The target is large ribosomal subunit protein uL24 from the PVC group of bacteria, possibly just one domain of it: MKMHVKRGDTVLVLSGADAGKTGKVLQVFPSQARAIVEGIRQVTRHLRKSQDYPKGAIIKKEAPLHVSKLKRQASAAKSVPPRPEKKAK

The starting binder is a nanobody (VHH) of 125 residues: QVQLVESGGGLVQTGGSLRLSCAASGRTSSLYWMGWFRQAPGKEREFVSSIHLDLNVPFYANSVKGRFTISRDNAKNTVYLQMNSLKAEDTAVYYCAATDGGYVDSRREESYDYWGQGTQVTVSS

Structure prediction before any mutation:
């Protein structure tokens, strides 16, 4: 397989709007050479009121990015929860 | 616990060069990032440069790309900032920062747990 990253790896984003971030790979799409990385390429969605969200919701969801933009960190020595966004802007 | 000590600041003419050093001591083996921030009088502290210590990959603010270079001495746990083609706008206190965080944005000051005292850089015309 041509994938150098797998689910659970910690990766560094090399380029783009998220260059300089590290995060954990949540999912890989080998046929597309893409991956979803926690905290990377988040897209804000505004959910209207529904049974699942009686007051509506504003959520963030990661979009896939090509693995060529990623470099695998050899160790996840500081395996901590994803840093939450601290100050919504 | 990690301690950071900056050095190499000073007064320099426009177009000149300086090299800042940041020596890390203490429990440095857990660090993933070191970086440089600066604060000019009356302004908020801003990102200058960062380097991933395991992968040796640098990042720069747009305002310093092509003029500043971050590097490291792995044996001494020391990070350097070579500042060339200095401008008056580069006048600031420069701070070294470090973090052992595994899921961080290295360009944000909130990502860094350890900070030095700062070293003054003054660029005169």
């Amino acid at each position: 397989m041509k994938m150098h990253v797998k689910r659970g790896d910690t990766v560094l984003v090399l380029s783009g709007a998220d260059a300089g971030k590290t995060g954990k790979v949540l999912q890989v799409f080998p046929s597309q050479a893409r991956a979803i990385v926690e905290g990377i390429r988040q897209v804000t969605r505004h959910l209207r009121k529904s049974q699942d969200y009686p007051k509506g919701a504003i959520i963030k969801k990661e979009a896939p990015l090509h693995v060529s933009k990623l470099k695998r960190q050899a160790s996840a020595a500081k395996s901590v929860p994803p840093r939450p966004e601290k100050k919504a802007k | 616990q990690v301690q950071l000590v900056e050095s190499g600041g000073g007064l320099v003419q426009t177009g000149g060069s300086l090299r800042l050093s940041c020596a890390a001591s203490g429990r440095t083996s857990s660090l993933y990032w070191m970086g440089w921030f600066r604060q000019a009088p009356g302004k908020e502290r801003e990102f200058v440069s960062s380097i991933h210590l395991d992968l040796n990959v640098p990042f720069y603010a747009n305002s310093v790309k092509g003029r500043f270079t971050i590097s490291r001495d792995n044996a001494k746990n020391t990070v350097y900032l070579q500042m060339n083609s200095l401008k008056a706008e580069d006048t600031a206190v420069y701070y070294c920062a470090a973090t052992d965080g595994g899921y961080v944005d290295s360009r944000r000051e909130e990502s860094y747990d350890y900070w030095g005292q700062g070293t003054q850089v003054t660029v005169s015309s």

Residues are numbered sequentially along each chain, with no antibody numbering scheme. The site spans the target's strands around Leu12, Gly20 to Lys24 and Lys71, along with neighboring loop residues such as Leu14, Ala19, Gln73 and Lys78. At the outset, the binder's CDR1 reaches Leu12, Gly20, Thr22 and the stretch from Gln73 to Lys78. CDR2 gathers around the target's Leu12, and CDR3 runs alongside Ala19 to Lys24.

All structures and binding changes here come from a model's predictions for each variant, and none are measured. Each step makes one substitution in the parent sequence, meaning the best design so far, and only an improvement replaces that parent.

Step 1 is p.Ser106Gly, for which we'd expect weaker binding than the parent's. The binder's Ser106, in CDR3, hydrogen bonds to the backbone of target Gly20 through both its own backbone and its hydroxyl. Glycine removes the hydroxyl and makes the chain more flexible, which may loosen this part of the loop. The model cannot place the variant reliably, so its contacts are unknown.

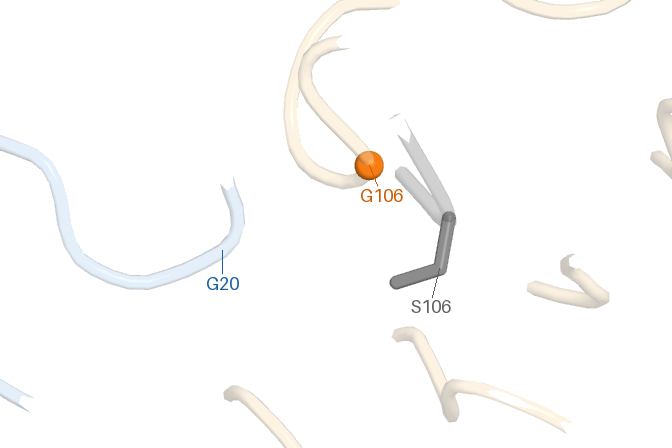
The p.Ser106Gly substitution beside target Gly20, with the old side chain in gray, the new one in orange and target residues in blue. Only one of the repeated predictions is pictured each time, with dashes for its possible hydrogen bonds; only those that persist from model to model count as bonds in the text.

In step 2, p.Val104Gln should lower affinity in silico. The binder's Val104, also in CDR3, holds target Thr22 through main-chain hydrogen bonds. Glutamine could make these too, but it lacks valine's branching near the backbone, which favors an extended chain. That explanation is tentative, since no dependable pose emerges.

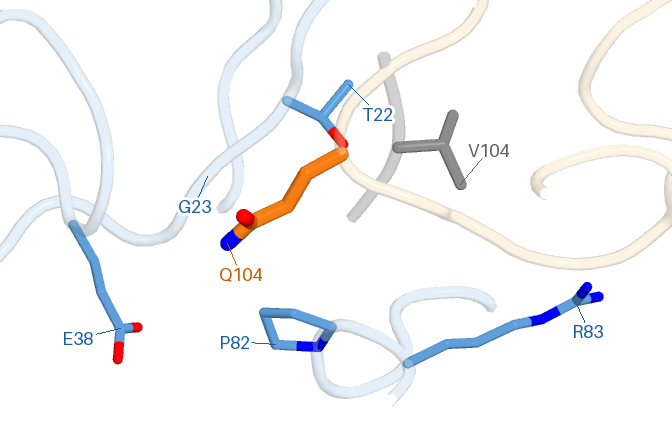
The p.Val104Gln substitution, with target Thr22, Gly23, Glu38, Pro82 and Arg83.

Step 3 examines p.Arg107Phe, and the predicted result is a gain in binding. The CDR3 arginine hydrogen bonds to the backbone of target Ala17 and Ala19 and rests on Ala19, but it also brings a positive charge close to target Lys21. Phenylalanine gives up those bonds and lies against Ala19 and Gly20. Relief from repulsion and a flat ring on these small residues plausibly outweigh the losses, which include a hydrogen bond from binder Tyr32 to target Gln73. This variant becomes the parent sequence.

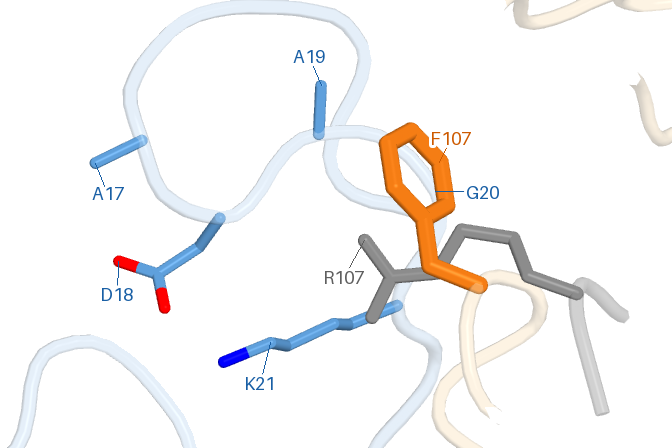
The p.Arg107Phe substitution, with target residues Ala17 through Lys21.

At step 4, p.Phe59Asn in CDR2 strongly disfavors binding in the model. The binder's Phe59 covers a nonpolar patch formed by target Leu12, Leu14, Ala19 and Gly20. A small, polar amide is probably a poor replacement for that broad ring, and the variant has no well-defined position on the target.

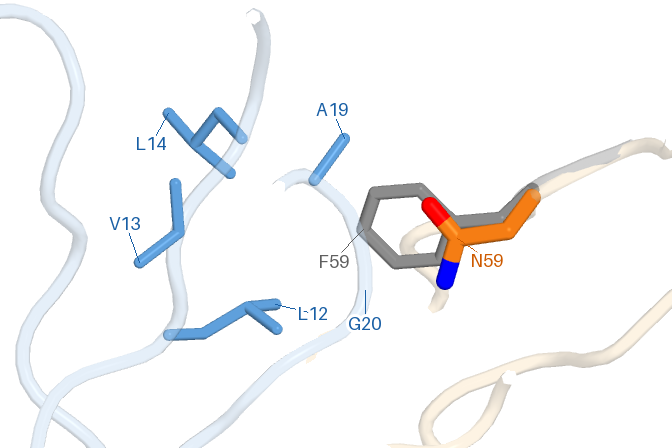
The p.Phe59Asn variant laid onto the parent's pose, with target Leu12, Val13, Leu14, Ala19 and Gly20.

Step 5 evaluates p.Ser29Ala, which neither helps nor hurts predicted binding. Neither serine nor alanine at this CDR1 position keeps a consistent contact with the target, so removing the hydroxyl appears to cost little. The parent stays as it is.

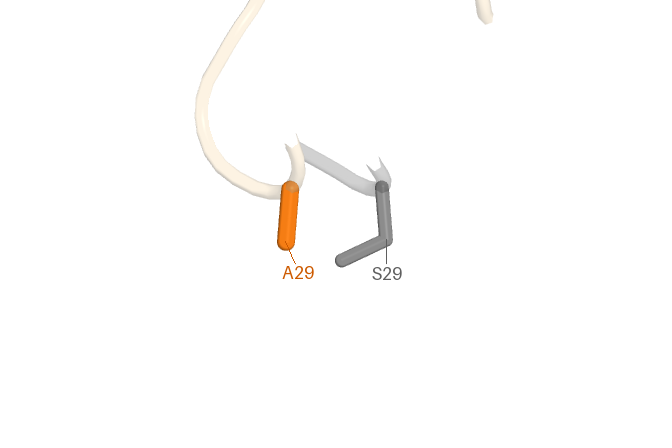
The p.Ser29Ala substitution, with no target residue near enough to be drawn.

In step 6, the p.Ser106Val form is predicted to grip the target about as tightly as the parent. Valine keeps the backbone hydrogen bond with target Gly20 and replaces the hydroxyl's bond with nonpolar contact. Elsewhere, binder Tyr32 gains a hydrogen bond to the backbone of target Ser75, while binder Trp33 loses touch with Gly20 and Thr22, and binder His52 with Leu12. The hydroxyl thus seems dispensable when a compact side chain takes its place, but serine stays.

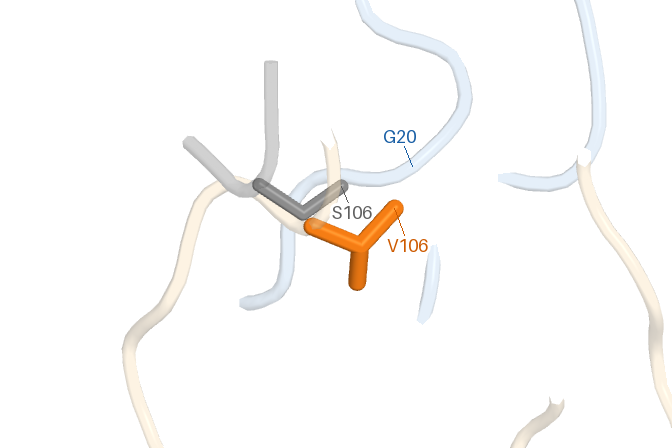
The p.Ser106Val substitution beside target Gly20.

For p.Phe59Ile, in step 7, we'd expect binding to be far weaker than the parent's. Isoleucine is hydrophobic, yet like asparagine it leaves the model without a credible pose. This suggests that the target's patch from Leu12 and Leu14 to Ala19 and Gly20 needs the reach and flat face of a ring as well as nonpolar character.

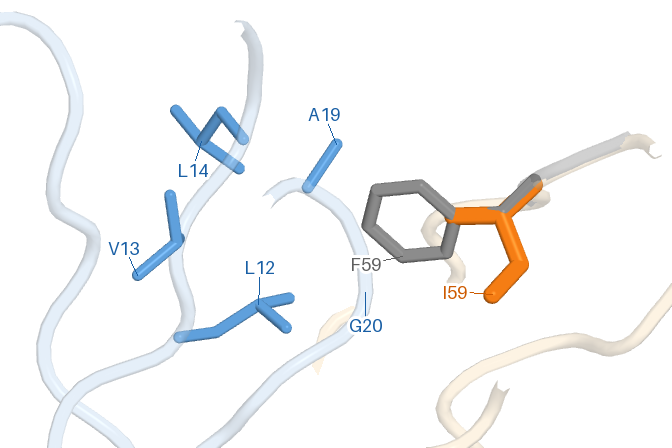
The p.Phe59Ile variant laid onto the parent's pose, with target Leu12, Val13, Leu14, Ala19 and Gly20.

Step 8, p.His52Asn, should leave affinity essentially unaltered in silico. The CDR2 histidine sits against target Leu12 and Gln73 and hydrogen bonds to the latter. Asparagine keeps that bond and the Leu12 contact, though it no longer packs against Gln73. Binder Tyr32 and Asp54 also pick up hydrogen bonds to the backbone of target Ser75 and Ala74, respectively. Either polar side chain seems able to do the job, and histidine is retained.

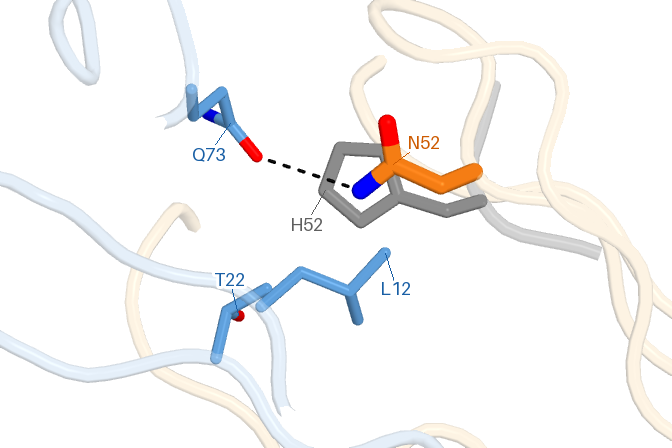
The p.His52Asn substitution, with target Leu12, Thr22 and Gln73.

Step 9 examines p.Val104Ile, and the computed result is parity with the parent. Isoleucine makes the same main-chain hydrogen bonds to target Thr22. It shares valine's nonpolar, beta-branched shape, consistent with the idea that this side chain supports the backbone's conformation. The extra carbon brings no evident benefit, so valine remains.

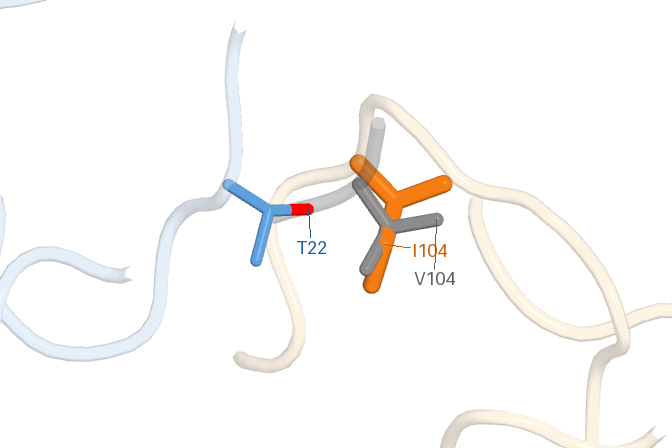
The p.Val104Ile substitution beside target Thr22.

At step 10, p.Trp33Phe in CDR1 favors binding in the model. Tryptophan touches target Leu12, Gly20 and Thr22, while phenylalanine keeps only Leu12 and Thr22. Meanwhile, target Lys78 gains a hydrogen bond from the backbone of binder Leu31 and a salt bridge with binder Asp54. The smaller ring may let the neighboring loops settle into a better fit around that lysine. The substitution joins p.Arg107Phe in the parent sequence.

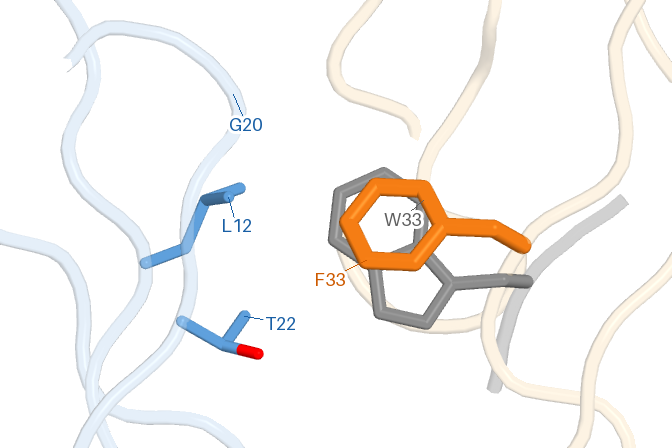
The p.Trp33Phe substitution, with target Leu12, Gly20 and Thr22.

Step 11 evaluates p.Ser106Asn, which badly hurts predicted binding. Asparagine can form hydrogen bonds, but the model finds no trustworthy arrangement to replace serine's hold on target Gly20. Taken with glycine and valine, this suggests that the position needs a side chain, but one that stays close to the backbone. The longer amide may simply not fit.

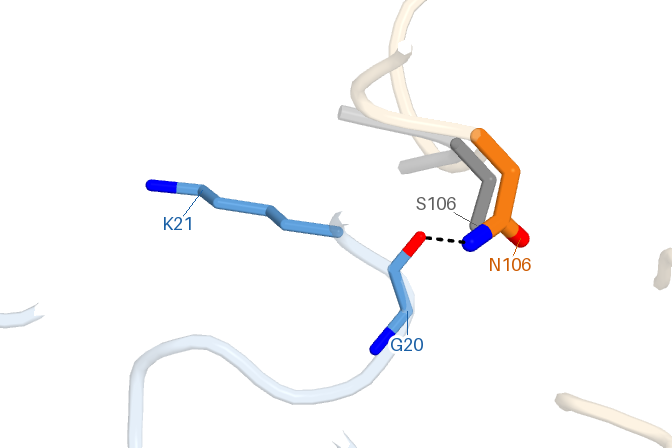
The p.Ser106Asn substitution, with target Gly20 and Lys21.

In step 12, the p.Phe107Tyr form is expected to hold the target just about as tightly. Both rings lie on target Ala19 and Gly20, and the added hydroxyl finds no partner on the target. An uncharged aromatic face appears to be what matters, and phenylalanine is kept.

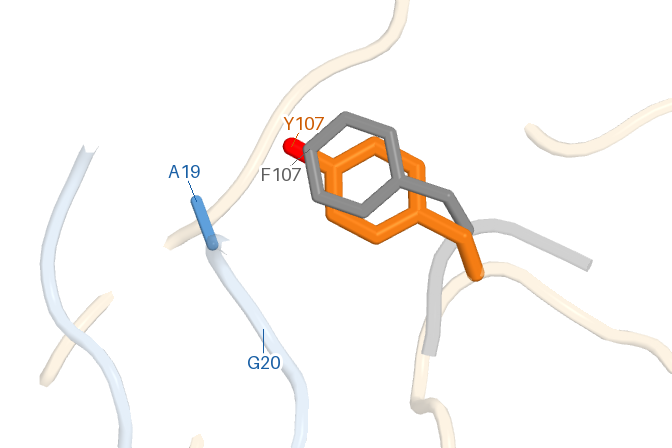
The p.Phe107Tyr substitution, with target Ala19 and Gly20.

For p.Tyr103Trp, in step 13, we'd expect weaker binding than the parent's. The binder's Tyr103, in CDR3, rests against target Thr10, Gly23 and Lys24. Tryptophan keeps Gly23 and Lys24 but loses Thr10, perhaps because its double ring is too bulky to sit in the same way.

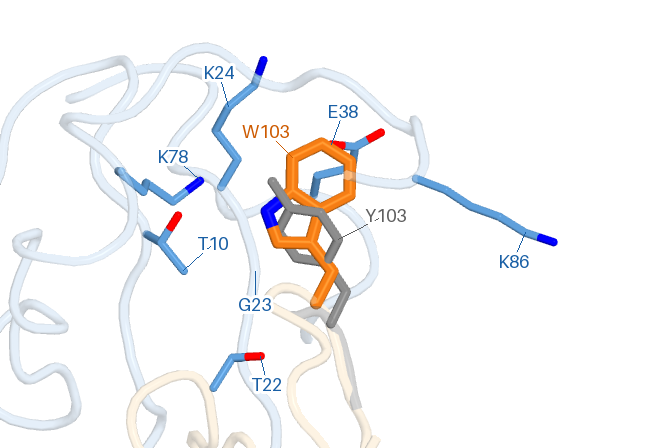
The p.Tyr103Trp substitution, with target Thr10, Thr22, Gly23, Lys24, Glu38, Lys78 and Lys86.

Step 14, p.Tyr103His, should make little difference to affinity in silico. The smaller ring still touches target Thr10 and Gly23 and adds a hydrogen bond to Thr10, while the contact with Lys24 goes. The exchange appears to be roughly even, so the parent is unchanged.

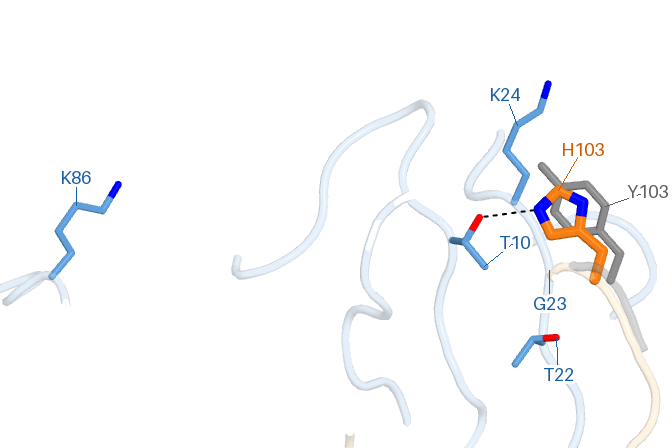
The p.Tyr103His substitution, with target Thr10, Thr22, Gly23, Lys24 and Lys86.

Step 15 examines p.Ser29Thr, and the predicted binding comes out level with the parent's. In this parent, binder Ser29 only grazes target Lys78. With threonine, the pose moves and the residue's backbone hydrogen bonds to that lysine. The new bond brings no net gain, so serine stays, and as with alanine the side chain seems to matter little.

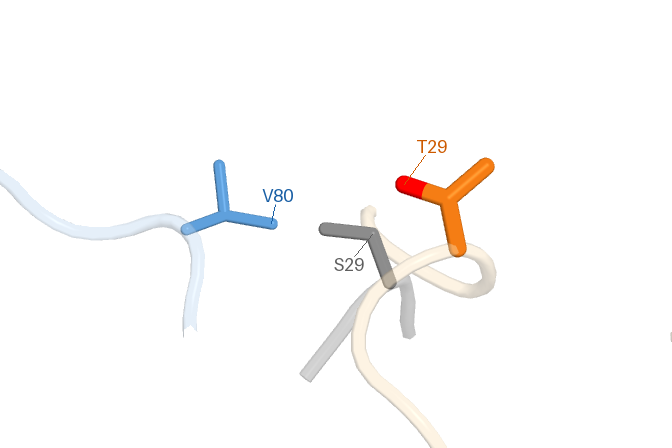
The p.Ser29Thr substitution, with target Val80.

At step 16, p.Arg27Leu in CDR1 disfavors binding in the model. Neither residue has a lasting contact with the target, but the binder sits differently after the change. Target Lys78 loses its hydrogen bond with binder Leu31, its packing with Tyr32 and its salt bridge with Asp54, which bonds to the backbone of target Ala74 instead. The arginine may help shape CDR1, although the contacts do not show how.

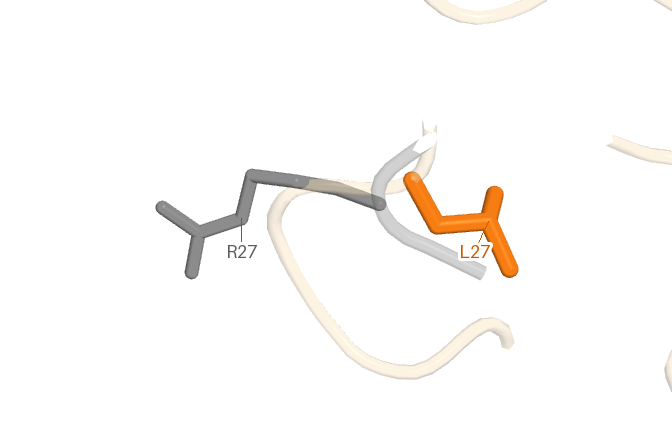
The p.Arg27Leu substitution, with the parent laid onto the variant's pose and no target residue near enough to be drawn.

Step 17 evaluates p.Val104Gln again, now with Phe33 and Phe107 in the binder, and it hurts predicted binding severely. This time there is a pose to inspect, and glutamine keeps the main-chain hydrogen bonds to target Thr22. However, the binder shifts, and its Leu31 loses the backbone bond to target Lys78. These changes hardly explain so large a drop, but the result fits a preference for a nonpolar, beta-branched residue here.

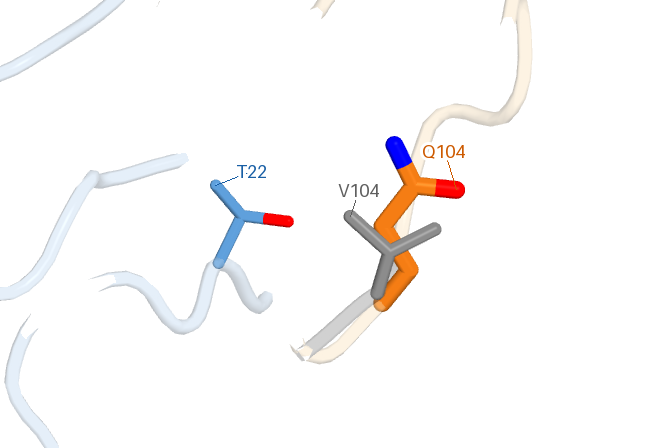
The p.Val104Gln substitution beside target Thr22.

In step 18, the p.Tyr103Ile form is predicted to grip the target more tightly. Where tyrosine leans on target Thr10, Gly23 and Lys24, isoleucine only brushes those residues and Thr22. Next door, the backbone of binder Gly102 gains a hydrogen bond to target Gln73. Since tryptophan does worse and histidine breaks even, replacing the ring with a compact branched chain may let CDR3 seat itself better. This variant becomes the parent sequence.

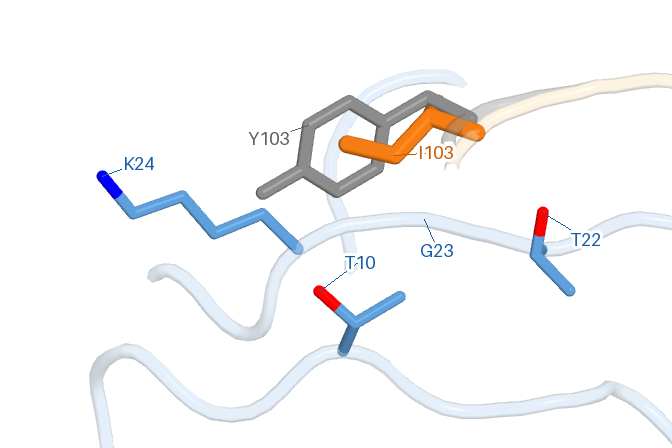
The p.Tyr103Ile substitution, with the earlier binder laid onto the variant's pose, beside target Thr10, Thr22, Gly23 and Lys24.

Step 19 revisits p.Phe59Asn, and we'd expect binding to be much weaker than the parent's. With the ring gone from target Leu12, Leu14, Ala19 and Gly20, the model again fails to settle on a pose. The improvements elsewhere apparently cannot make up for losing it.

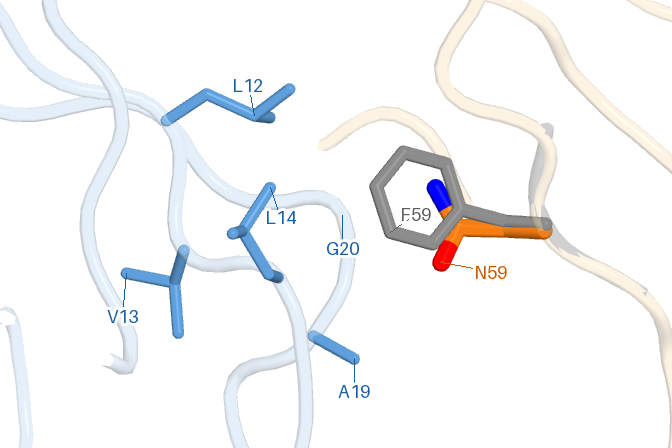
The p.Phe59Asn variant laid onto the parent's pose, with target Leu12, Val13, Leu14, Ala19 and Gly20.

The best design overall is p.Trp33Phe + p.Tyr103Ile + p.Arg107Phe, which has a confidently modelled interface and is predicted to bind far better than the starting nanobody: QVQLVESGGGLVQTGGSLRLSCAASGRTSSLYFMGWFRQAPGKEREFVSSIHLDLNVPFYANSVKGRFTISRDNAKNTVYLQMNSLKAEDTAVYYCAATDGGIVDSFREESYDYWGQGTQVTVSS

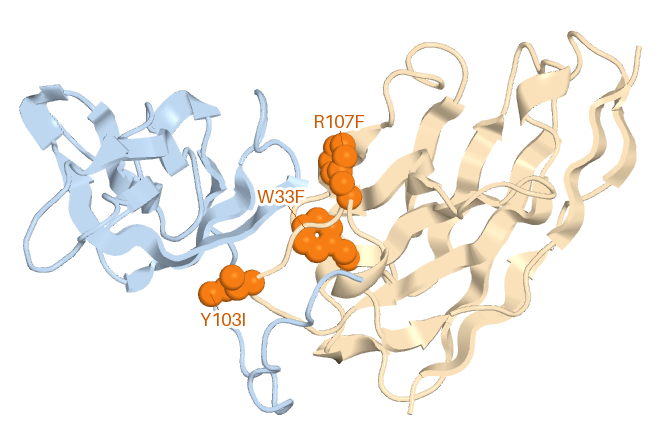
The final complex, with the target in pale blue, the binder in pale orange and the side chains that differ from the start as orange spheres.

For this target, the predictions favor aromatic cover over the patch formed by Leu12, Leu14, Ala19 and Gly20. The binder's Phe59 is central to it, with Leu55 and Val57 also resting on Leu12. Phenylalanine is preferred to tryptophan at binder position 33, and either phenylalanine or tyrosine suits position 107, where the original arginine puts a positive charge near target Lys21.

They also favor a CDR3 that pairs its backbone with target Gly20 and Thr22. That calls for valine or isoleucine at binder position 104, serine or valine at 106, and isoleucine ahead of the rings tried at 103. On the polar side of the site, histidine or asparagine at binder position 52 can hydrogen bond to target Gln73. In the best design, Gly102 bonds to Gln73 as well, while Asp54, Tyr32 and the backbone of Ser29 hold target Lys78. The side chain at position 29 tolerates the small alternatives tried.

The predictions argue against asparagine or isoleucine at binder position 59, tryptophan at 103, glutamine at 104, and glycine or asparagine at 106. They also favor keeping Arg27 over leucine, even though it makes no steady contact with the target.